The binder covers a face of the target built mostly from strands and edged by loops, with greasy side chains lying among charged ones. The target is an invasion associated locus B family protein from Pseudohoeflea suaedae, and the binder is a nanobody, numbered sequentially along its chain. No experiment stands behind these structures or outcomes; all are computed predictions.

Target: MRDRLTMSRLIAAAIVAITSALPTTLRAEDSNGASAITEVHGDWTVSCRQAKGRAKDATDSAAKTLCTMSQQQVTDKRQHVISMELRLLDGQLRGALVMPFGLALAAGTSLQIDKAESMGPLPFSTCLPAGCIVPVVVTSAQLAALRSGQQLSVNATALSKQPVLLSISLKGFAATYDRLTALAAE

Starting nanobody: QVQLVESGGGLVQAGDSLRLSCAASGLTISTYNMGWFRQAPGREREFVASIRWTGETFYGTDSVKGRFAISRDNAKNTMYLQMNSLKPEDTAVYYCAATNYPGPFLLFDYWGQGTQVTVSS

This is the structural model for those sequences.
Amino acid sequence: MRDRLTMSRLIAAAIVAITSALPTTLRAEDSNGASAITEVHGDWTVSCRQAKGRAKDATDSAAKTLCTMSQQQVTDKRQHVISMELRLLDGQLRGALVMPFGLALAAGTSLQIDKAESMGPLPFSTCLPAGCIVPVVVTSAQLAALRSGQQLSVNATALSKQPVLLSISLKGFAATYDRLTALAAE
Amino acid sequence: QVQLVESGGGLVQAGDSLRLSCAASGLTISTYNMGWFRQAPGREREFVASIRWTGETFYGTDSVKGRFAISRDNAKNTMYLQMNSLKPEDTAVYYCAATNYPGPFLLFDYWGQGTQVTVSS
Repeated sequence: MRDRLTMSRLIAAAIVAITSALPTTLRAEDSNGASAITEVHGDWTVSCRQAKGRAKDATDSAAKTLCTMSQQQVTDKRQHVISMELRLLDGQLRGALVMPFGLALAAGTSLQIDKAESMGPLPFSTCLPAGCIVPVVVTSAQLAALRSGQQLSVNATALSKQPVLLSISLKGFAATYDRLTALAAE
Repeated sequence: QVQLVESGGGLVQAGDSLRLSCAASGLTISTYNMGWFRQAPGREREFVASIRWTGETFYGTDSVKGRFAISRDNAKNTMYLQMNSLKPEDTAVYYCAATNYPGPFLLFDYWGQGTQVTVSS
């Protein structure tokens, strides 16, 4: 009955991958007749939809594939911990961290890829039902670091003024990013 | 290019109703997730309501539930926010927003310029 890996922090990523991410078990059930793609690479997921048969006047009348890459962490009781969602918008990788509630929003959020220099603080934008949003714009240098990195550390401040340390695994980030770009080009 | 243009704001008295419109061009709202946000002076932007491209709706704080209703007219390519029983605390600039990217979260990429709603007591 000894499982020294079960209680490692953030093993929830493996449980999340089992419940949310297996391509062979997920079908395009939430589209109004459009195809949907879901692929898991390590701890990251790419999800796509195609907008076939949309506006007649669209200059890009070929189906346009819209893809997002994400990682979502939840507790055993399905409570959100932290998520990151990224997409290519105007040729740049952009998106947001979805942070838990109960943070001192004025303090912002700092990011660190492995042992590199800290980035931020990044400001919070707003809170949604799923969590509080920190917009992220990924530079070319940051993208290179994310593709070769192991962990993204996320630092915030609780309303109690205690530090909050969260992390996002970068296992599979590079593969997911490559799929994001390849699928968006189709 | 995508444009979102809010209209229907103005000065009203407490207890009045007001209907905001968000006219979209450069996108087809039936394939987008759409939302309303508001920002009062000196306050952070606050989520009000959203409608997914599937038609599913979500609302922000309890203070807007039961008083505000989001809807859309796909034929007119327009989203609406019906605001009933208005209170002075509803005074804000109201923004519409849109995204067509998939994902578990309502992250919006396009934003309108906003329309002012002022509720006097």

Each candidate carries binder swaps made on the current lead, initially the starting nanobody.

## Candidate 1

Does L107Y weaken binding? Yes, the predicted loss is large. In the binder's CDR3 loop, L107 rests against the target's E85, A96 and I133. The variant has no reliable docked position, perhaps because tyrosine is too bulky here.

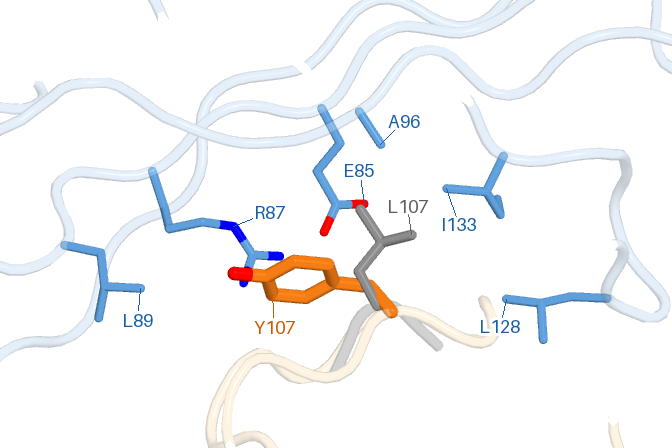
L107Y on the earlier pose near target E85, A96 and I133, with the old side chain gray, the new orange and target residues blue. These views use one predicted model apiece and draw its polar contacts as dashes; the text goes by what most predictions agree on, which may be fewer bonds.

## Candidate 2

Does P102L/F105K weaken or strengthen association with the target? It weakens it sharply in the prediction, leaving placement uncertain. Binder P102 fits against target C48, R49 and L66, its backbone hydrogen-bonding to T68, while binder F105 covers target S83, E85, V98 and A130. Losing either proline's rigidity or the greasy ring could be responsible.

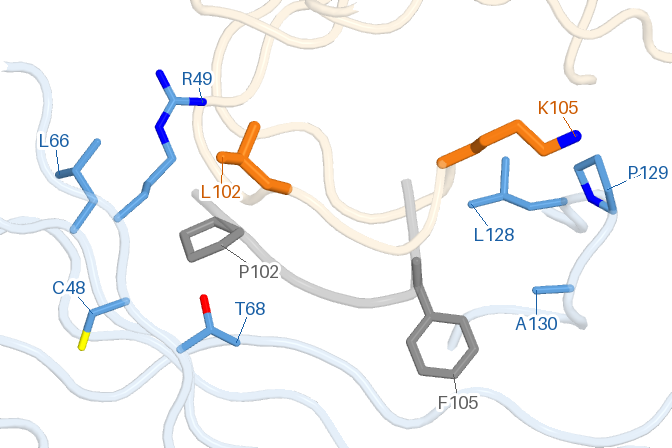
P102L/F105K on the earlier pose, near target C48, R49, T68 and A130.

## Candidate 3

How does N100E/P104I/F105N affect recognition of the target? Predicted recognition suffers, and no dependable pose emerges. In the lead's CDR3, N100 meets target L66, P104 grazes target Q72 and E85, and F105 supplies a broad nonpolar surface. The swaps cannot be judged separately here.

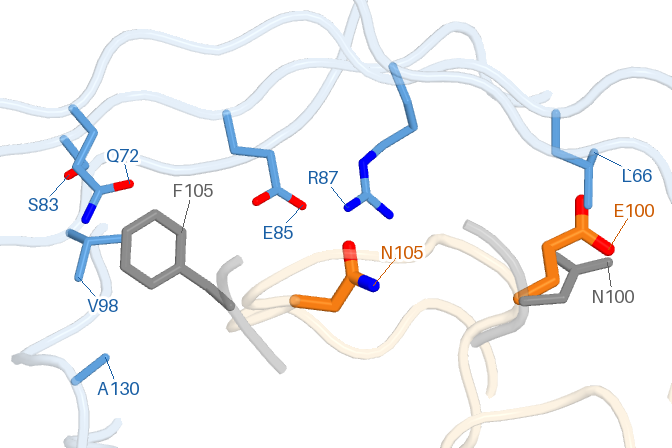
N100E and F105N on the earlier pose, near target L66, E85 and V98.

## Candidate 4

Were the binder to carry Y101I, how would it fare? Likely far worse than the current lead. Binder Y101 lies against target L66, R87 and L89 and hydrogen-bonds to the L88 backbone. Isoleucine offers neither ring nor hydroxyl, and the docking becomes uncertain.

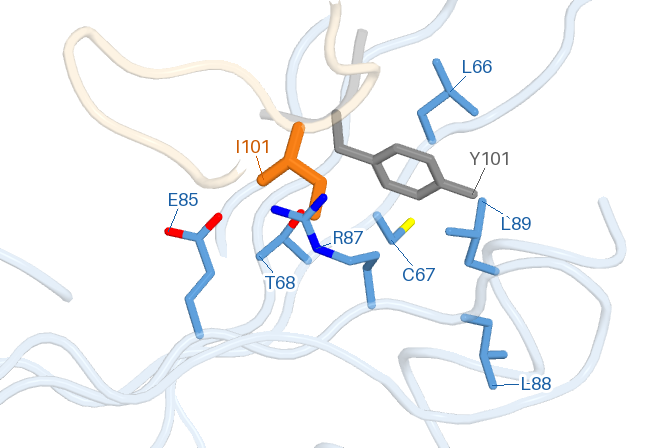
Y101I on the earlier pose, near target L66, R87, L88 and L89.

## Candidate 5

Does T28D/W53N/P104I improve on the current lead? No, predicted binding declines steeply. Binder T28, in CDR1, only brushes target A55, while W53, in CDR2, leans on target D30 and R49. No trustworthy pose shows what replaces these contacts, though P104I recurs from candidate 3.

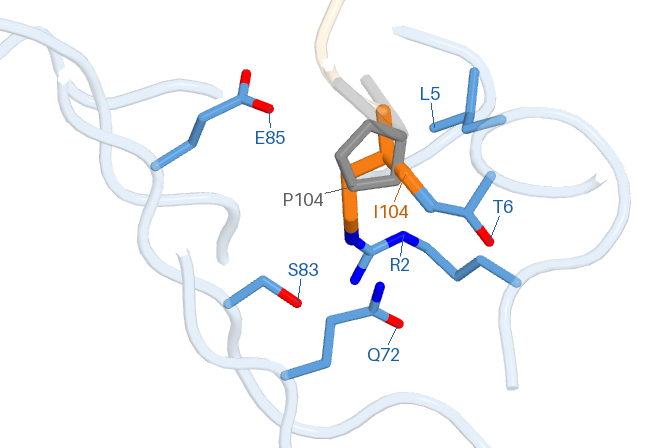
P104I with target Q72, S83 and E85.

## Candidate 6

Does Y101N/L106Y/L107V weaken binding? Yes, greatly, as modelled. Binder L106 only skims target L128, but both its neighbouring swaps shrink well-engaged side chains, at 101 and 107. That may explain why the variant finds no settled position.

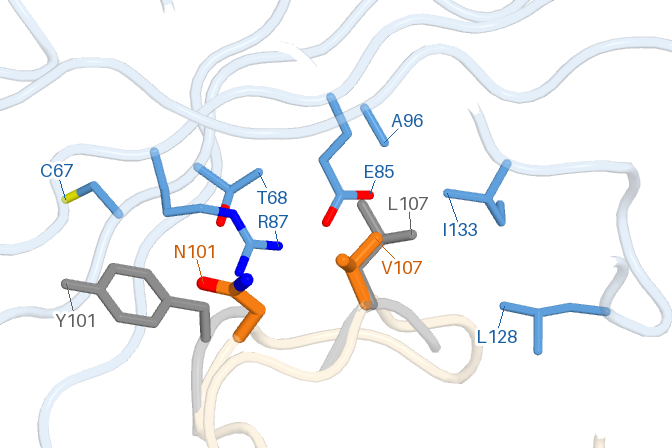
Y101N and L107V on the earlier pose, near target R87, A96 and I133.

## Candidate 7

Does P104I/F105N weaken or strengthen the association? It is predicted to weaken it, again without a clear pose. This is candidate 3 without N100E, so the pair suffices for a loss. Either the loop's shape or the ring's contact with target V98 and A130 may be at stake.

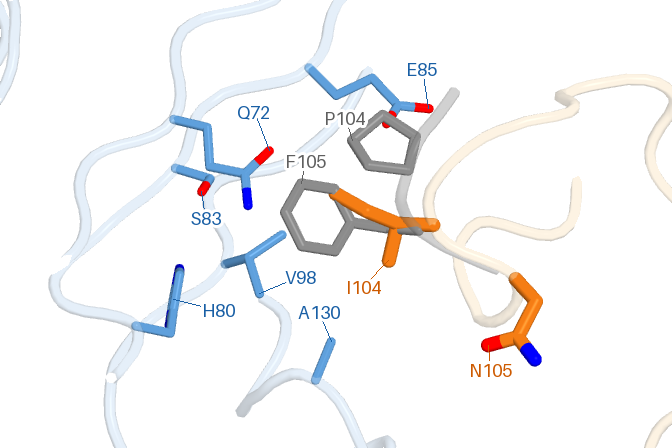
P104I/F105N on the earlier pose, near target Q72, E85, V98 and A130.

## Candidate 8

What does Y101F/L107Y do to recognition? Computed recognition suffers badly, and the placement is unreliable. Phenylalanine cannot bond to the target's L88 backbone, but L107Y causes a large loss alone, so this says little about Y101F.

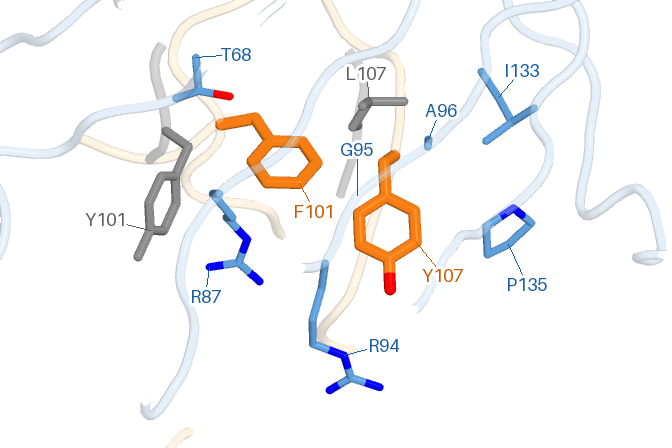
Y101F/L107Y with target R87, A96 and I133.

## Candidate 9

How would a binder carrying Y32A/N100E fare? Likely better than the current lead, and both swaps are carried forward. Binder position 32, in CDR1, has no steady target contact before or after. E100 keeps the contact with target L66, adding a salt bridge to K64 and a backbone hydrogen bond to R49. Charge pairing plausibly explains the gain, though Y32A could contribute indirectly.

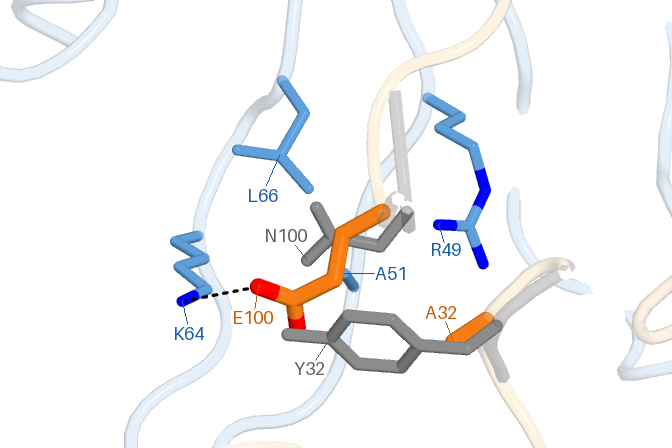
Y32A/N100E with target R49, A51, K64 and L66.

## Candidate 10

Has binding improved with I29V/Y101R? No, it is predicted to fall steeply, with no dependable pose. Binder I29, in CDR1, has no lasting target contact. The likelier cause is Y101R, which replaces a ring beside the target's R87 with another positive charge.

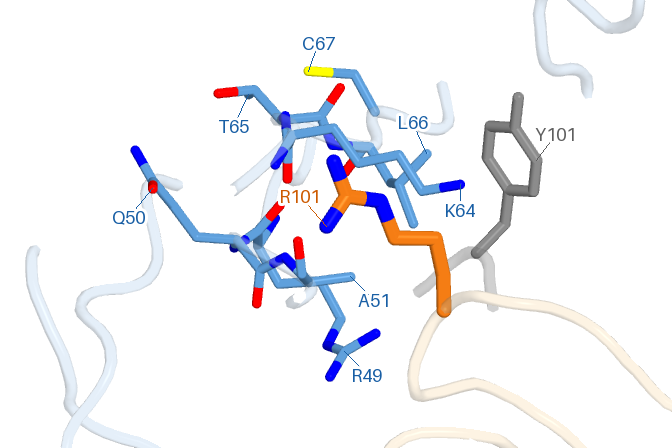
Y101R on the earlier pose, with target R49, K64 and L66.

## Candidate 11

Does P104R weaken binding? Yes, the computed drop is large and the docking uncertain. Binder P104 only brushes target S70 and E85, so its contacts do not explain this. Proline may instead hold CDR3 in shape, which would also fit the P104I results.

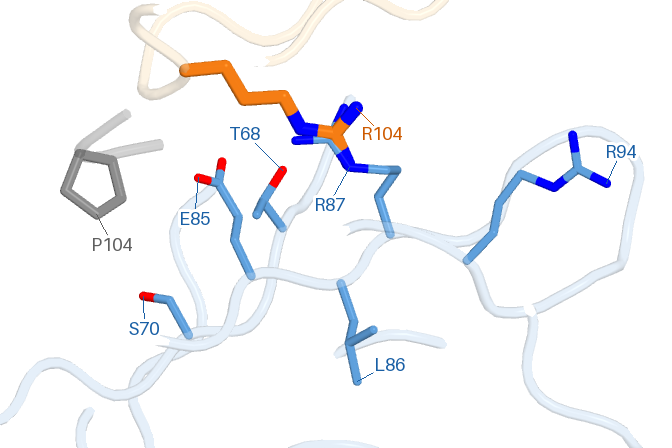
P104R on the earlier pose, near target S70, E85 and R87.

## Candidate 12

Does Y101R alone weaken or strengthen the association? It weakens it greatly in the model, leaving no settled pose. Candidate 10's loss therefore does not require I29V. Arginine seems a poor substitute for a ring against target L66, R87 and L89.

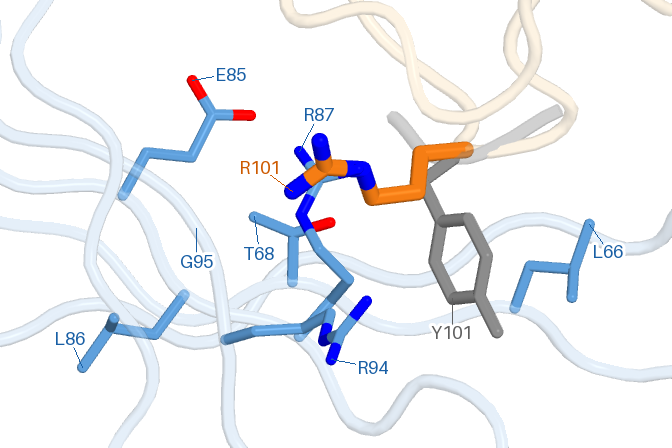
Y101R on the earlier pose, near target L66, E85 and R87.

## Candidate 13

How does T28D affect recognition? Predicted recognition improves, and the swap is kept. In the current lead, binder T28 hydrogen-bonds to the target's G53 backbone. D28 instead nestles against target K52 and R54, forming a salt bridge with R54, a hydrogen bond to S61 and a backbone-to-backbone bond with K52. Binder T31 also gains contact with target A51 and K52, while F37 loses target T126. An acid appears to suit this basic stretch, so candidate 5's loss probably arose from its other swaps.

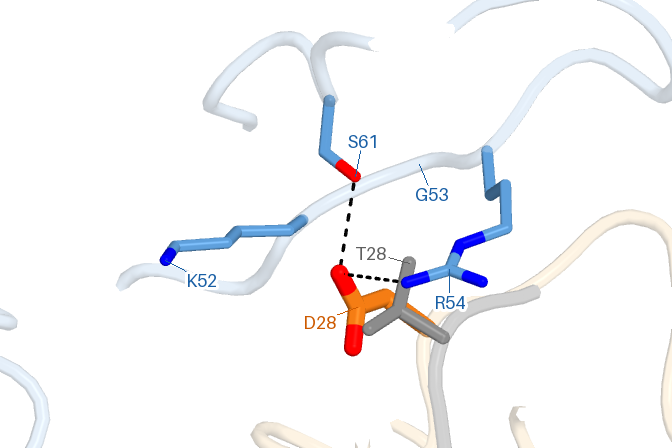
T28D with target K52, G53, R54 and S61.

## Candidate 14

With Y101V, how would the binder fare? Likely far worse, with no reliable placement. Valine is greasy but probably too short to span target L66, R87 and L89 as tyrosine does.

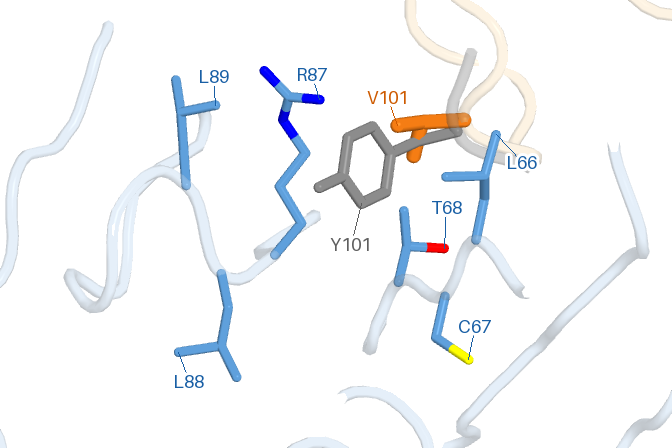
Y101V with target L66, R87 and L89.

## Candidate 15

Does W53N/F105N improve binding? No, predicted binding is on a par, and the current lead stays. Binder N53 only grazes target R49, where tryptophan made firm contact. Binder N105 loses target Q72 and A130 but keeps V98 and hydrogen-bonds to S83 and E85, which may compensate. This casts more suspicion on P104I in candidates 3, 5 and 7, although the lead has since changed.

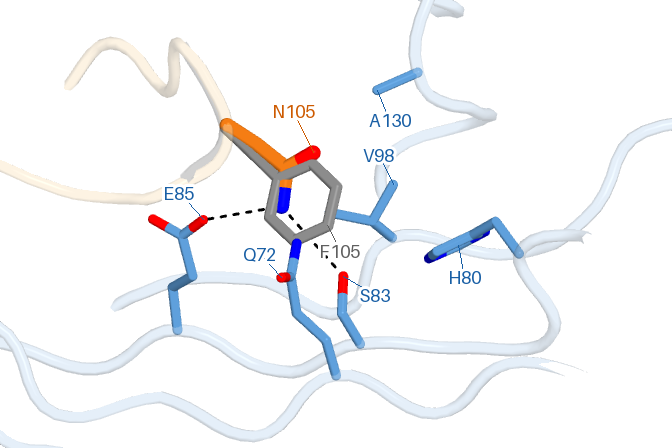
F105N with target S83, E85 and V98.

## Candidate 16

Does F105L/L106Q weaken binding? No, modelled binding looks unaffected, and neither swap is kept. Binder L105 touches target S83, E85 and V98, giving up Q72 and A130, while binder P104 picks up Q72. At binder position 106, glutamine skims target L128 just as leucine does. Both positions seem to allow some variety.

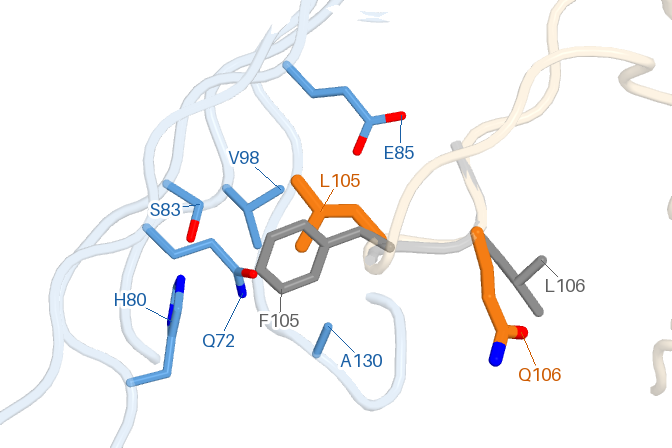
F105L/L106Q with target S83, E85 and V98.

## Candidate 17

Does G26T/Y101F/F105Y weaken or strengthen the association? It is predicted to strengthen it, and all three swaps are kept. In CDR1, T26 forms a backbone-to-backbone hydrogen bond with target R54, which glycine only brushes. Binder F101 loses the bond to target L88 but still covers L66, R87 and L89, suggesting that the ring matters more than the hydroxyl. Binder Y105 keeps phenylalanine's contacts, reaches target H80 and hydrogen-bonds to Q72. Binder F37 also regains target T126. No swap can be credited alone.

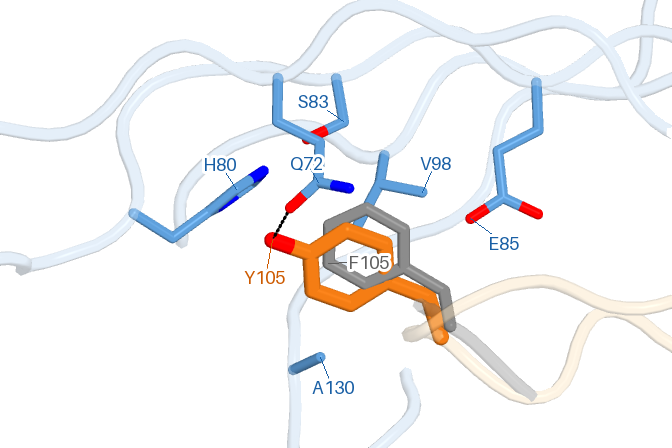
F105Y with target Q72, H80, S83, V98 and A130.

## What the predictions favor

The best design is candidate 17, which carries G26T/T28D/Y32A/N100E/Y101F/F105Y and is predicted to bind far better than the start.

Final nanobody: QVQLVESGGGLVQAGDSLRLSCAASTLDISTANMGWFRQAPGREREFVASIRWTGETFYGTDSVKGRFAISRDNAKNTMYLQMNSLKPEDTAVYYCAATEFPGPYLLFDYWGQGTQVTVSS

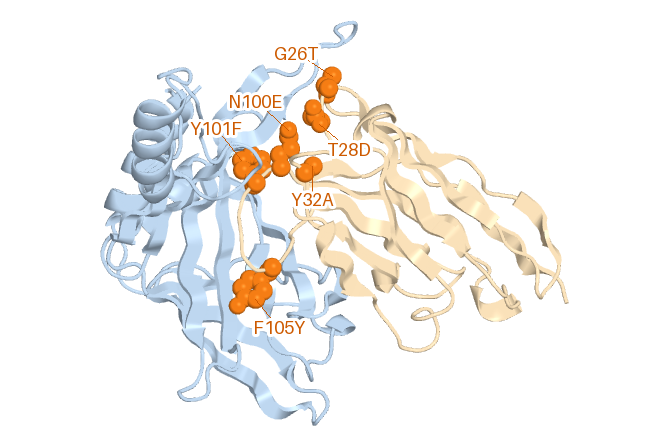
The final complex, with the target pale blue, the binder pale orange and side chains differing from the start as orange spheres.

The predictions favor a CDR3 with an aromatic ring at 101 against target L66, R87 and L89, leucine at 107 against target A96 and I133, and prolines at 102 and 104, though 102 is never changed alone. Binder position 105 is more tolerant, with tyrosine adding a hydrogen bond to target Q72.

Acidic binder residues suit the target's basic ones: D28 pairs with R54, E100 with K64, and the unchanged D109 with R87. The binder's framework residues F37, R45 and F47, also untested, hold the target's stretch from T126 to P129.

The changes to avoid are aliphatic or basic side chains at binder position 101, tyrosine at 107, and replacing the proline at 104.